The target was an EF hand domain-containing protein from Hexamita inflata.

Target sequence: MNKVQMIRNEIYTDAFNSIDLNKSNGISRDQISVYLNRVLKNIDVDIEQAMGILDVMNIASDAKINVNQFLQFMYIFENAELEQVSSICFYLSDTNFSGKIDKNELRGMFVKLNIPADDEDVIEIVNNLGELELDYEQFTEFISTLVD

Starting minibinder: QKRKGERSLKILAADAIDEAREHVSHYENHPGEDAPLDEDFLEAMEEVKEMLEESDDEEAEELYEELEEVLEEYRRVLRAIEERRRR

Backbone model:
Amino acid sequence: MNKVQMIRNEIYTDAFNSIDLNKSNGISRDQISVYLNRVLKNIDVDIEQAMGILDVMNIASDAKINVNQFLQFMYIFENAELEQVSSICFYLSDTNFSGKIDKNELRGMFVKLNIPADDEDVIEIVNNLGELELDYEQFTEFISTLVD
Amino acid sequence: QKRKGERSLKILAADAIDEAREHVSHYENHPGEDAPLDEDFLEAMEEVKEMLEESDDEEAEELYEELEEVLEEYRRVLRAIEERRRR
Repeated sequence: MNKVQMIRNEIYTDAFNSIDLNKSNGISRDQISVYLNRVLKNIDVDIEQAMGILDVMNIASDAKINVNQFLQFMYIFENAELEQVSSICFYLSDTNFSGKIDKNELRGMFVKLNIPADDEDVIEIVNNLGELELDYEQFTEFISTLVD
Repeated sequence: QKRKGERSLKILAADAIDEAREHVSHYENHPGEDAPLDEDFLEAMEEVKEMLEESDDEEAEELYEELEEVLEEYRRVLRAIEERRRR
């Protein structure tokens, strides 16, 4: 984890703790929404669109969110193109916050991206990638070759 | 991309300011309580301030000024705690 990401994790952990008043390591979607609307009221961001990230993360509407899930949520919120499920999936798969995903993480996303992972042509294209990891730009270029 | 970097920075800065304010407010409401020096949090705040200073965005400039005000207040609180510990 790089220095910038360590700084972000420190700040967002403190934010989580300020929301988690019961010290239960579990906050609700409503608590996240209230927090973000207060803190980001003067920032030009779409918070309701950001709350949709939790649906892609498969967090039920009545589930409690722990600190690791909150850190992942904030990482996606900061970096993803929120109108594109593939973008959210990329940053969701990047669980160490490195800005890169490996081929295994890429294959794991195929169900959510509606890419036929058992197709021989898809398997060969993934196996022939010259890079061990893809950053976001490389990922978007790769996905565009699969859906043509 | 530059636009994504600016969004990320502004979100981070807004959260940083709020958290620093909560630290200050906590000490003001609990004046006898020891607070451990959180050097990692302070270092994080200074790094965010530097990122904001490098931005040309008008909104980032406002966030920089707001963060600097809160950090000065936070440093005052930390100095007061340190003086108590030396006794």

All structures and binding outcomes described here were predicted by computation rather than measured.

## Trial 1

K4W, I11L and E22Q were made together. Binder Lys4 had hydrogen-bonded to target Asn79 and Tyr91, binder Ile11 lay against target Leu40, Val45, Phe77 and Glu78, and binder Glu22 grazed target Ser18 and Arg38. Predicted affinity fell sharply. No reliable complex emerged, so the loss could not be traced to one substitution.

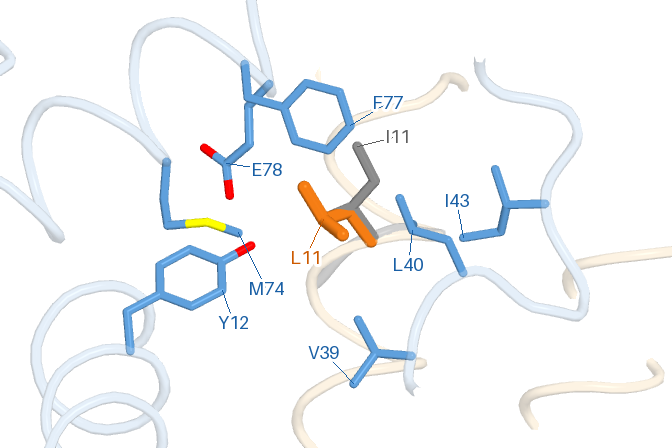
I11L near target Leu40 and Phe77, with the old side chain gray, the new one orange and target residues blue. Each close-up shows one of several predicted models, with close polar atoms joined by dashes; a bond that most other predictions lack is treated as absent in the text.

## Trial 2

S8A altered a binder residue resting on target Glu78, and E59L one that brushed target Asn42 and Ile43. Predicted affinity rose, and this design became the parent. Ala8 kept its contact, Leu59 settled against target Ile43, and binder Lys10 gained a salt bridge to target Asp44. Alanine's preference for helices and leucine's nonpolar contact may both have helped.

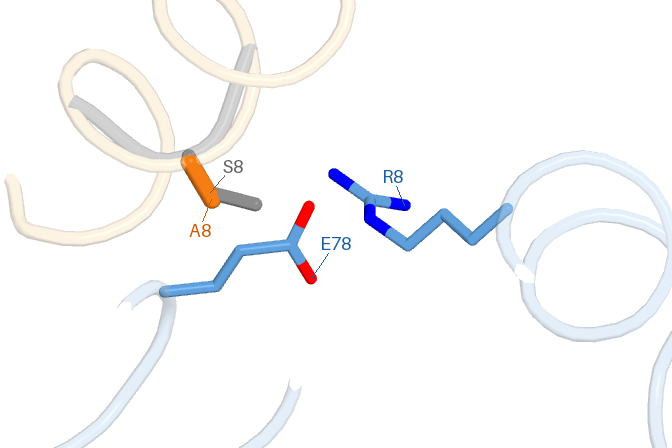
S8A beside target Arg8 and Glu78.

## Trial 3

Next came R7V, E19T and H23K. Binder Arg7 had touched target Val45 and hydrogen-bonded to the backbone of Phe77, Glu78 and Ala80. Binder Glu19 bonded to target Ser18 and Tyr35, while binder His23 skimmed target Asp14. A large fall in predicted affinity followed. The binder shifted, with Val7 against target Leu40, Ile43, Val45 and Phe77, Thr19 bonded to target Asp14, and Lys23 paired with target Glu10. These contacts apparently did not make up for the lost hydrogen bonds.

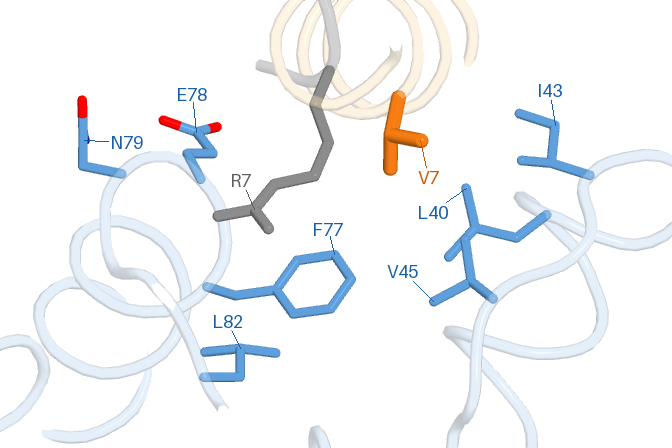
R7V among target Leu40, Ile43, Val45 and Phe77.

## Trial 4

This trial combined K10L, L12I and A44K. Binder Lys10 had contacted target Ile43 and Asp44, binder Leu12 lay on target Arg8, Ile11 and Tyr12, and binder Ala44 met target Ile7. Predicted affinity fell steeply, leaving no trustworthy structure. A long, charged lysine may have been a poor match for the target's nonpolar Ile7.

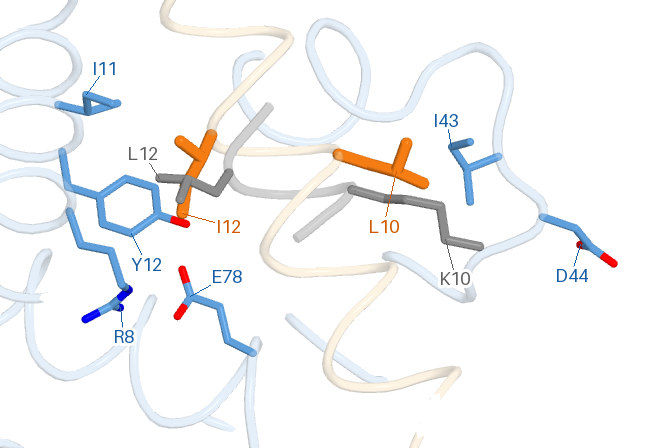
L12I and K10L near target Arg8, Ile11, Tyr12, Ile43 and Asp44.

## Trial 5

A14V and A16E enlarged binder alanines touching target Ile43 and Ile11, respectively, while D18W removed a salt bridge to target Arg38 and replaced the side chain lying on Val39. The fall in predicted affinity was large. The binder could not be placed with confidence, and crowding or the lost charge pair could have been responsible.

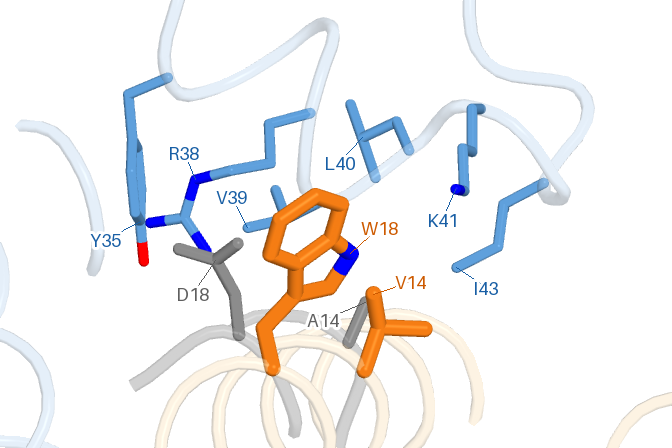
D18W and A14V near target Arg38, Val39 and Ile43.

## Trial 6

A14K replaced the binder alanine on target Ile43, and L42Y a residue with no lasting target contact. Predicted affinity fell. Lys14 reached target Val39, Ile43 and the backbone of Lys41, but binder Ile11 left target Val45 and binder Lys10 lost its salt bridge. The longer side chain may have disturbed the fit of its neighbours.

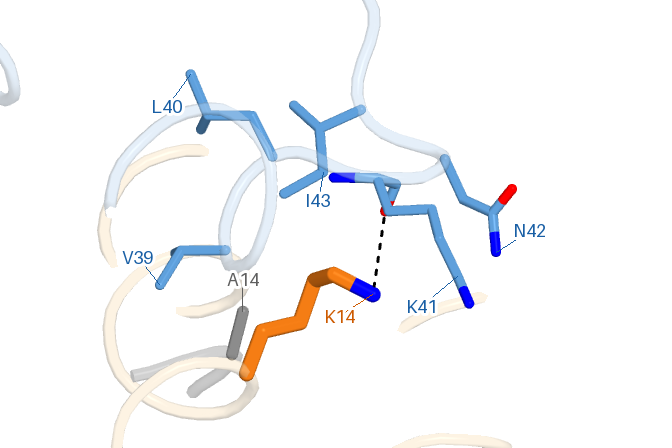
A14K beside target Val39, Lys41 and Ile43.

## Trial 7

A14K, again at the contact with target Ile43, was paired with E58P in the binder's third helix, at a position without steady target contact. This time predicted affinity fell a long way. No dependable complex was obtained, perhaps because proline disrupted the helix on top of any cost from the lysine.

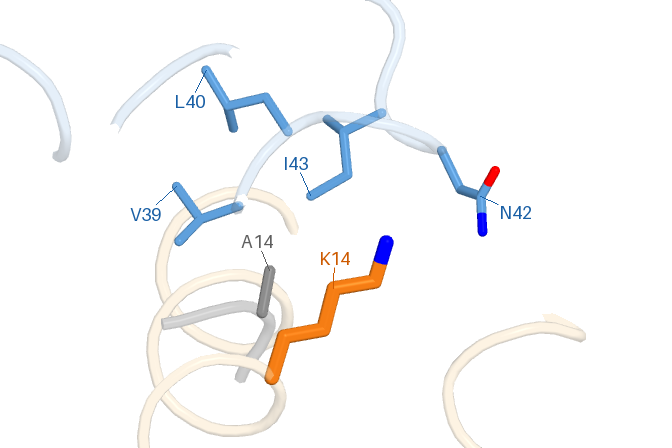
A14K near target Val39, Leu40 and Ile43.

## Trial 8

D15V changed a binder aspartate that lay on target Tyr12 and hydrogen-bonded to Tyr35. The accompanying V24T and L37S involved residues with no regular target contact. Predicted affinity rose, and all three were carried into the new parent. Val15 rested on target Ile11 and Tyr12. This nonpolar surface probably suited valine better than a charged group, which is costly to strip of water, although the substitution was not tested alone.

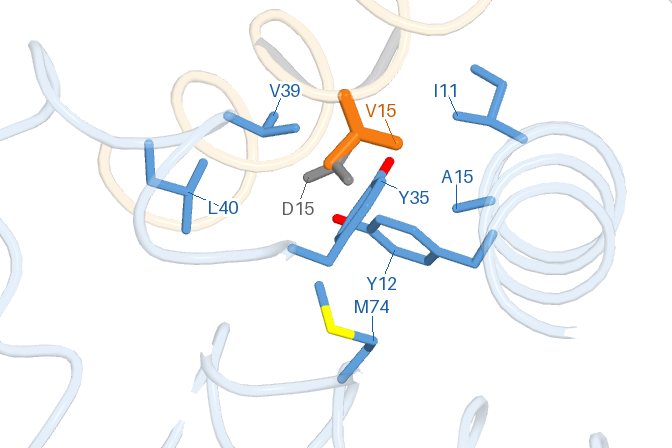
D15V among target Ile11, Tyr12 and Tyr35.

## Trial 9

R7Q, D40M and L63A followed. Binder Arg7 had held the target backbone at Phe77, Glu78 and Ala80, binder Asp40 grazed target Glu10, and binder Leu63 touched target Ile43. Predicted affinity was essentially unchanged, so the parent stayed. Gln7 touched target Val45 and bonded to the backbone of Asp44, Met40 remained marginal, and Ala63 lost contact. Arginine's hydrogen bonds thus seemed replaceable.

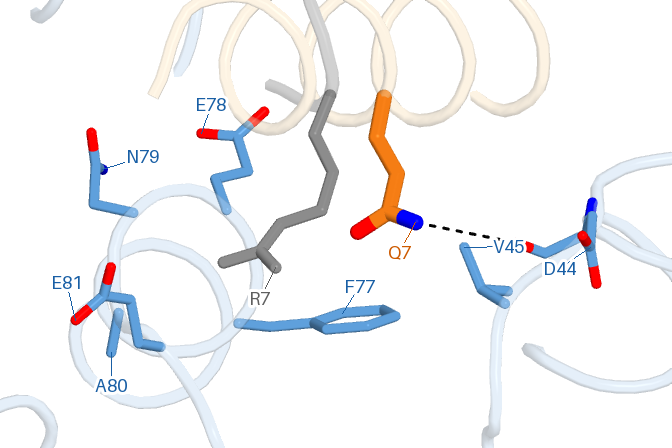
R7Q near target Asp44, Val45 and Phe77.

## Trial 10

A16L enlarged a binder residue on target Ile11, and E22D shortened one that brushed target Ser18 and Arg38. Predicted affinity held steady. Leu16 kept the same partner and Asp22 lost touch with the target, suggesting that position 16 had spare room but little to gain from filling it.

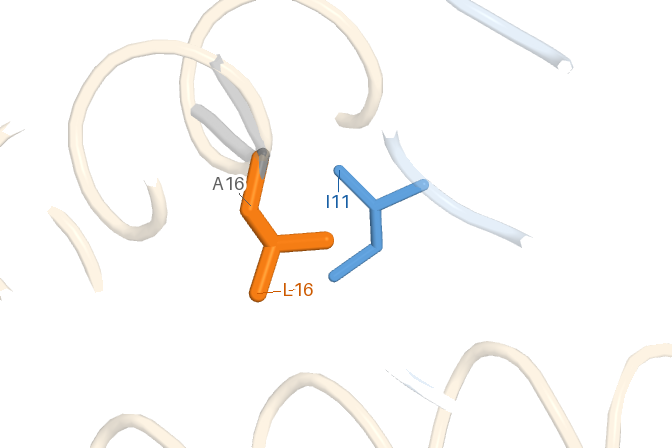
A16L beside target Ile11.

## Trial 11

I11T altered the binder residue against target Leu40, Val45 and Phe77, and A44G trimmed one on target Ile11. There was little change in predicted affinity. Thr11 still met target Leu40 and Phe77, while Gly44 only skimmed target Ile7. Threonine, branched like isoleucine, apparently preserved enough of the fit.

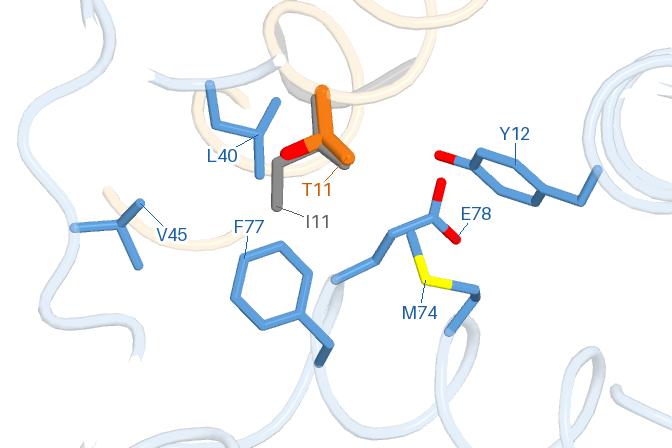
I11T facing target Leu40, Val45 and Phe77.

## Trial 12

Q1M, at the binder's free end, joined R7P and K10R. Binder Arg7 had contacted target Val45 and the backbone around Glu78, and binder Lys10 target Ile43 and Asp44. Predicted affinity stayed level. Pro7 merely brushed target Val45, and Arg10 kept target Ile43 without a salt bridge, implying that the polar contacts at both positions were dispensable.

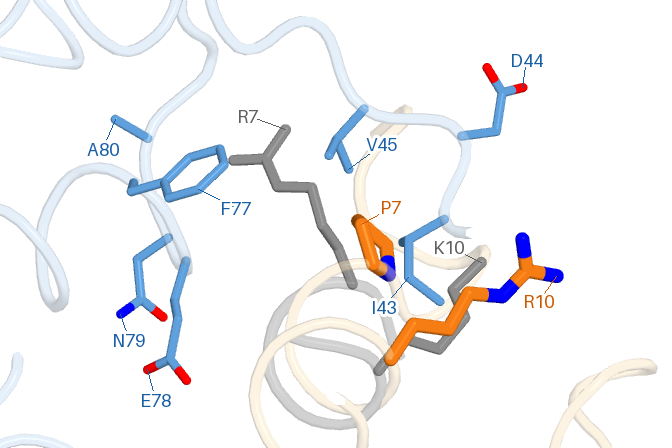
R7P and K10R near target Ile43, Asp44 and Val45.

## Trial 13

I11F enlarged the binder side chain on target Leu40, Val45 and Phe77, while E22Q removed a charge near target Ser18 and Arg38. Predicted affinity hardly moved. Phe11 added target Ile43 and Glu78, but binder Lys10 and Ala14 lost Ile43, so the gains may have been offset. Gln22 stayed peripheral. Its tolerance here pointed to K4W or I11L as the likelier trouble in trial 1.

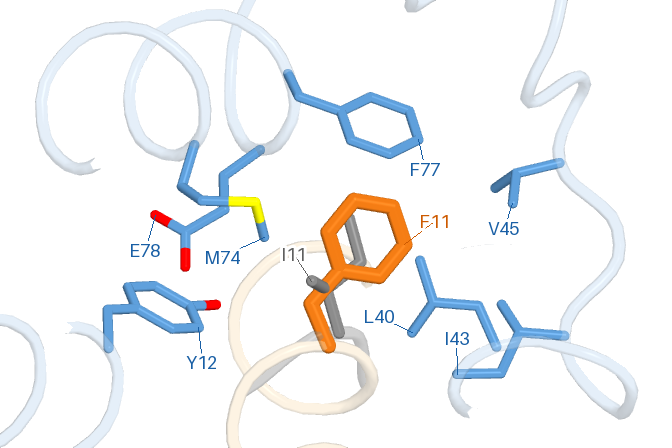
I11F among target Leu40, Ile43, Val45 and Phe77.

## Trial 14

A16Y replaced the binder alanine on target Ile11, and F41P a residue grazing target Glu10 and Asp14. The result was a fall in predicted affinity. Tyr16 kept its partner and Pro41 met target Ile7, while binder Glu47 slipped off target Lys3. Proline may have distorted the second helix, though tyrosine's bulk could also have mattered.

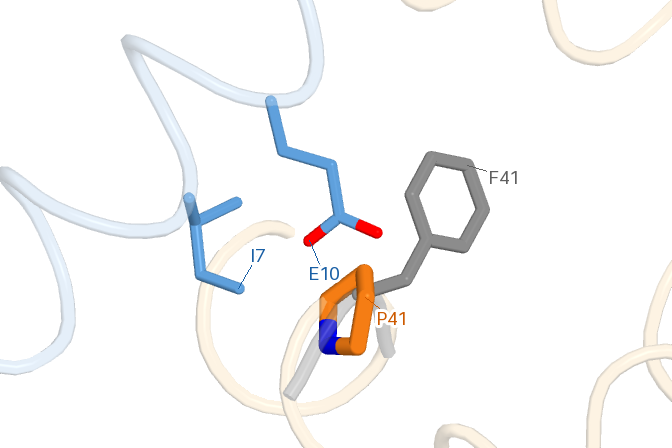
F41P near target Ile7 and Glu10, with the old binder superimposed on the new pose.

## Trial 15

L12Y and A14F introduced two rings. Binder Leu12 had lain on target Arg8, Ile11 and Tyr12, with a backbone hydrogen bond to the last, and binder Ala14 on target Ile43. Predicted affinity fell. The new tyrosine lost target Tyr12, and Phe14 met target Leu40 and Lys41 instead of Ile43. The rings were probably too large to let the helix sit as before.

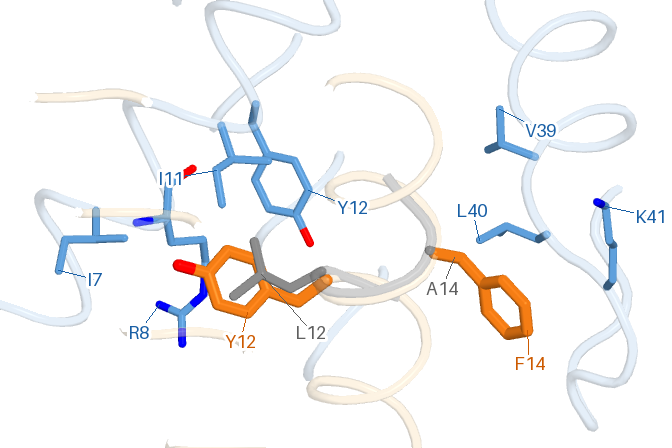
L12Y and A14F near target Arg8, Ile11, Tyr12, Leu40 and Lys41.

## Trial 16

K4L, L12V and E22K were combined. In the parent, binder Lys4 touched target Tyr136, binder Leu12 covered target Arg8, Ile11 and Tyr12, and binder Glu22 skimmed target Ser18 and Arg38. Predicted affinity remained about the same. Leu4 met target Val4, and Val12 retained all of leucine's partners. Lys22 bonded to target Ser18 but approached the like-charged Arg38, effects that may have cancelled. Valine's tolerance suggested that branching alone did not explain trial 4.

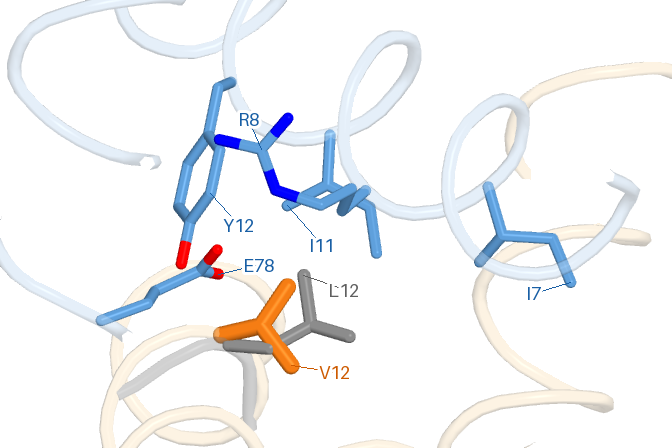
L12V against target Arg8, Ile11 and Tyr12.

## Trial 17

R7V and K10L returned, together with M45L. Binder Arg7 had contacted target Val45 and the backbone around Glu78, binder Lys10 target Ile43 and Asp44, and binder Met45 target Ile11. Predicted affinity rose, making this the parent. Leu10 lay on target Ile43, while Val7 and Leu45 only brushed target Val45 and Ile11, respectively. Binder Lys4 gained contacts with target Asn79 and Ala80. Leucine plausibly suited the nonpolar Ile43, but the contacts did not fully explain the rise. The falls in trials 3 and 4 now seemed more likely due to the accompanying substitutions or the earlier parent.

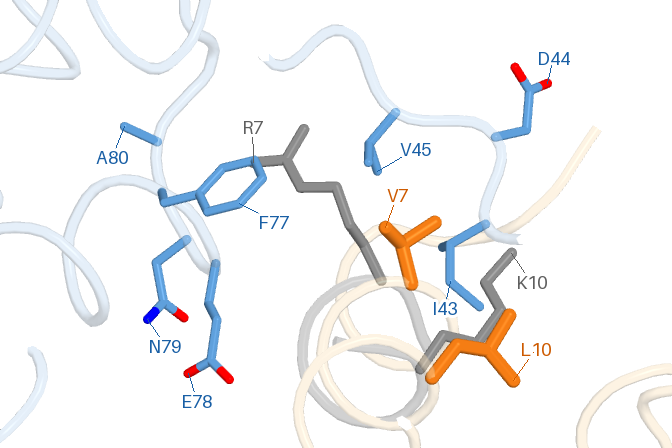
R7V and K10L near target Ile43, Asp44 and Val45.

## Trial 18

I11P, E19S and A44W were made together. Binder Ile11 had rested on target Leu40, Val45 and Phe77, binder Glu19 bonded to target Ser18 and Tyr35, and binder Ala44 touched target Glu10 and Ile11. Predicted affinity fell heavily. Pro11 retained only target Phe77, Ser19 bonded to target Asp14 instead, and Trp44 lay on target Ile7 and Glu10. A proline within the helix, a shortened hydrogen-bonding side chain and added bulk were all plausible causes.

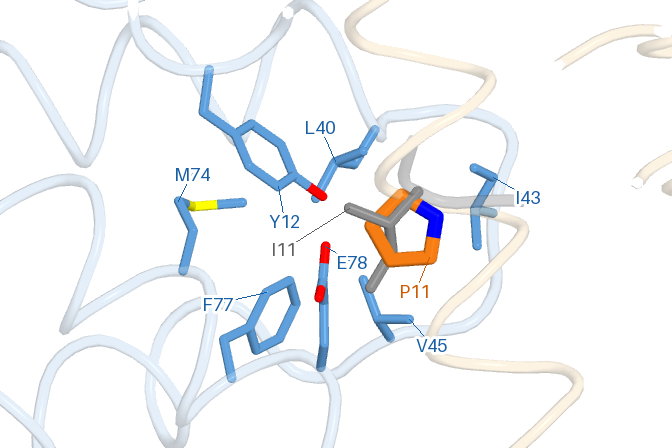
I11P facing target Leu40, Val45 and Phe77.

## What the predictions favored

The best design came from trial 17 and carried R7V, S8A, K10L, D15V, V24T, L37S, M45L and E59L. Its modelled interface was confident, and its predicted affinity was far above that of the start.

Final sequence: QKRKGEVALLILAAVAIDEAREHTSHYENHPGEDAPSDEDFLEALEEVKEMLEESDDELAEELYEELEEVLEEYRRVLRAIEERRRR

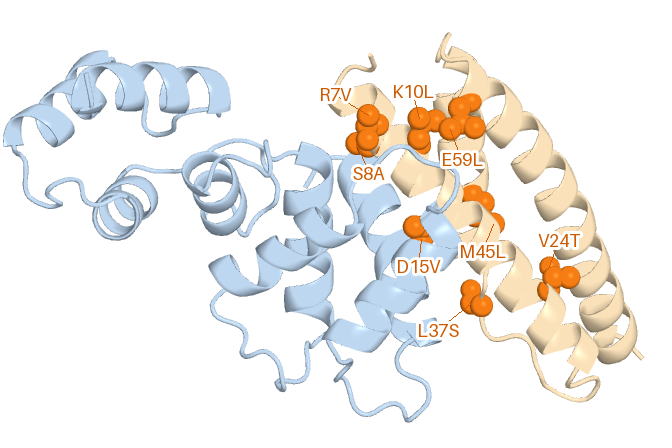
The final complex, with the target pale blue, the binder pale orange and side chains that differ from the start as orange spheres.

The predictions favored a largely nonpolar face on the binder's first helix. Binder Ile11 covered target Leu40, Val45 and Phe77, with threonine and phenylalanine also tolerated. Leucine or valine at binder position 12 and valine at 15 suited target Ile11 and Tyr12. Binder Leu10 and a small Ala14 lay against target Ile43, and binder Ala8 against target Glu78.

Polar contacts worth keeping appeared to be binder Asp18 with target Arg38 and binder Glu19 with target Ser18 and Tyr35. On the second helix, a small residue at 44, Glu47 paired with target Lys3, and Met51 on target Val4 and Ile7 completed the interface, although the last two were never varied. Binder positions 7 and 22 accepted diverse side chains.

The predictions argued against enlarging binder positions 14 or 44, shortening Glu19, placing tyrosine at 12 or 16, and introducing proline at 11, 41 or 58. Because every trial combined substitutions, each of these preferences remained an inference.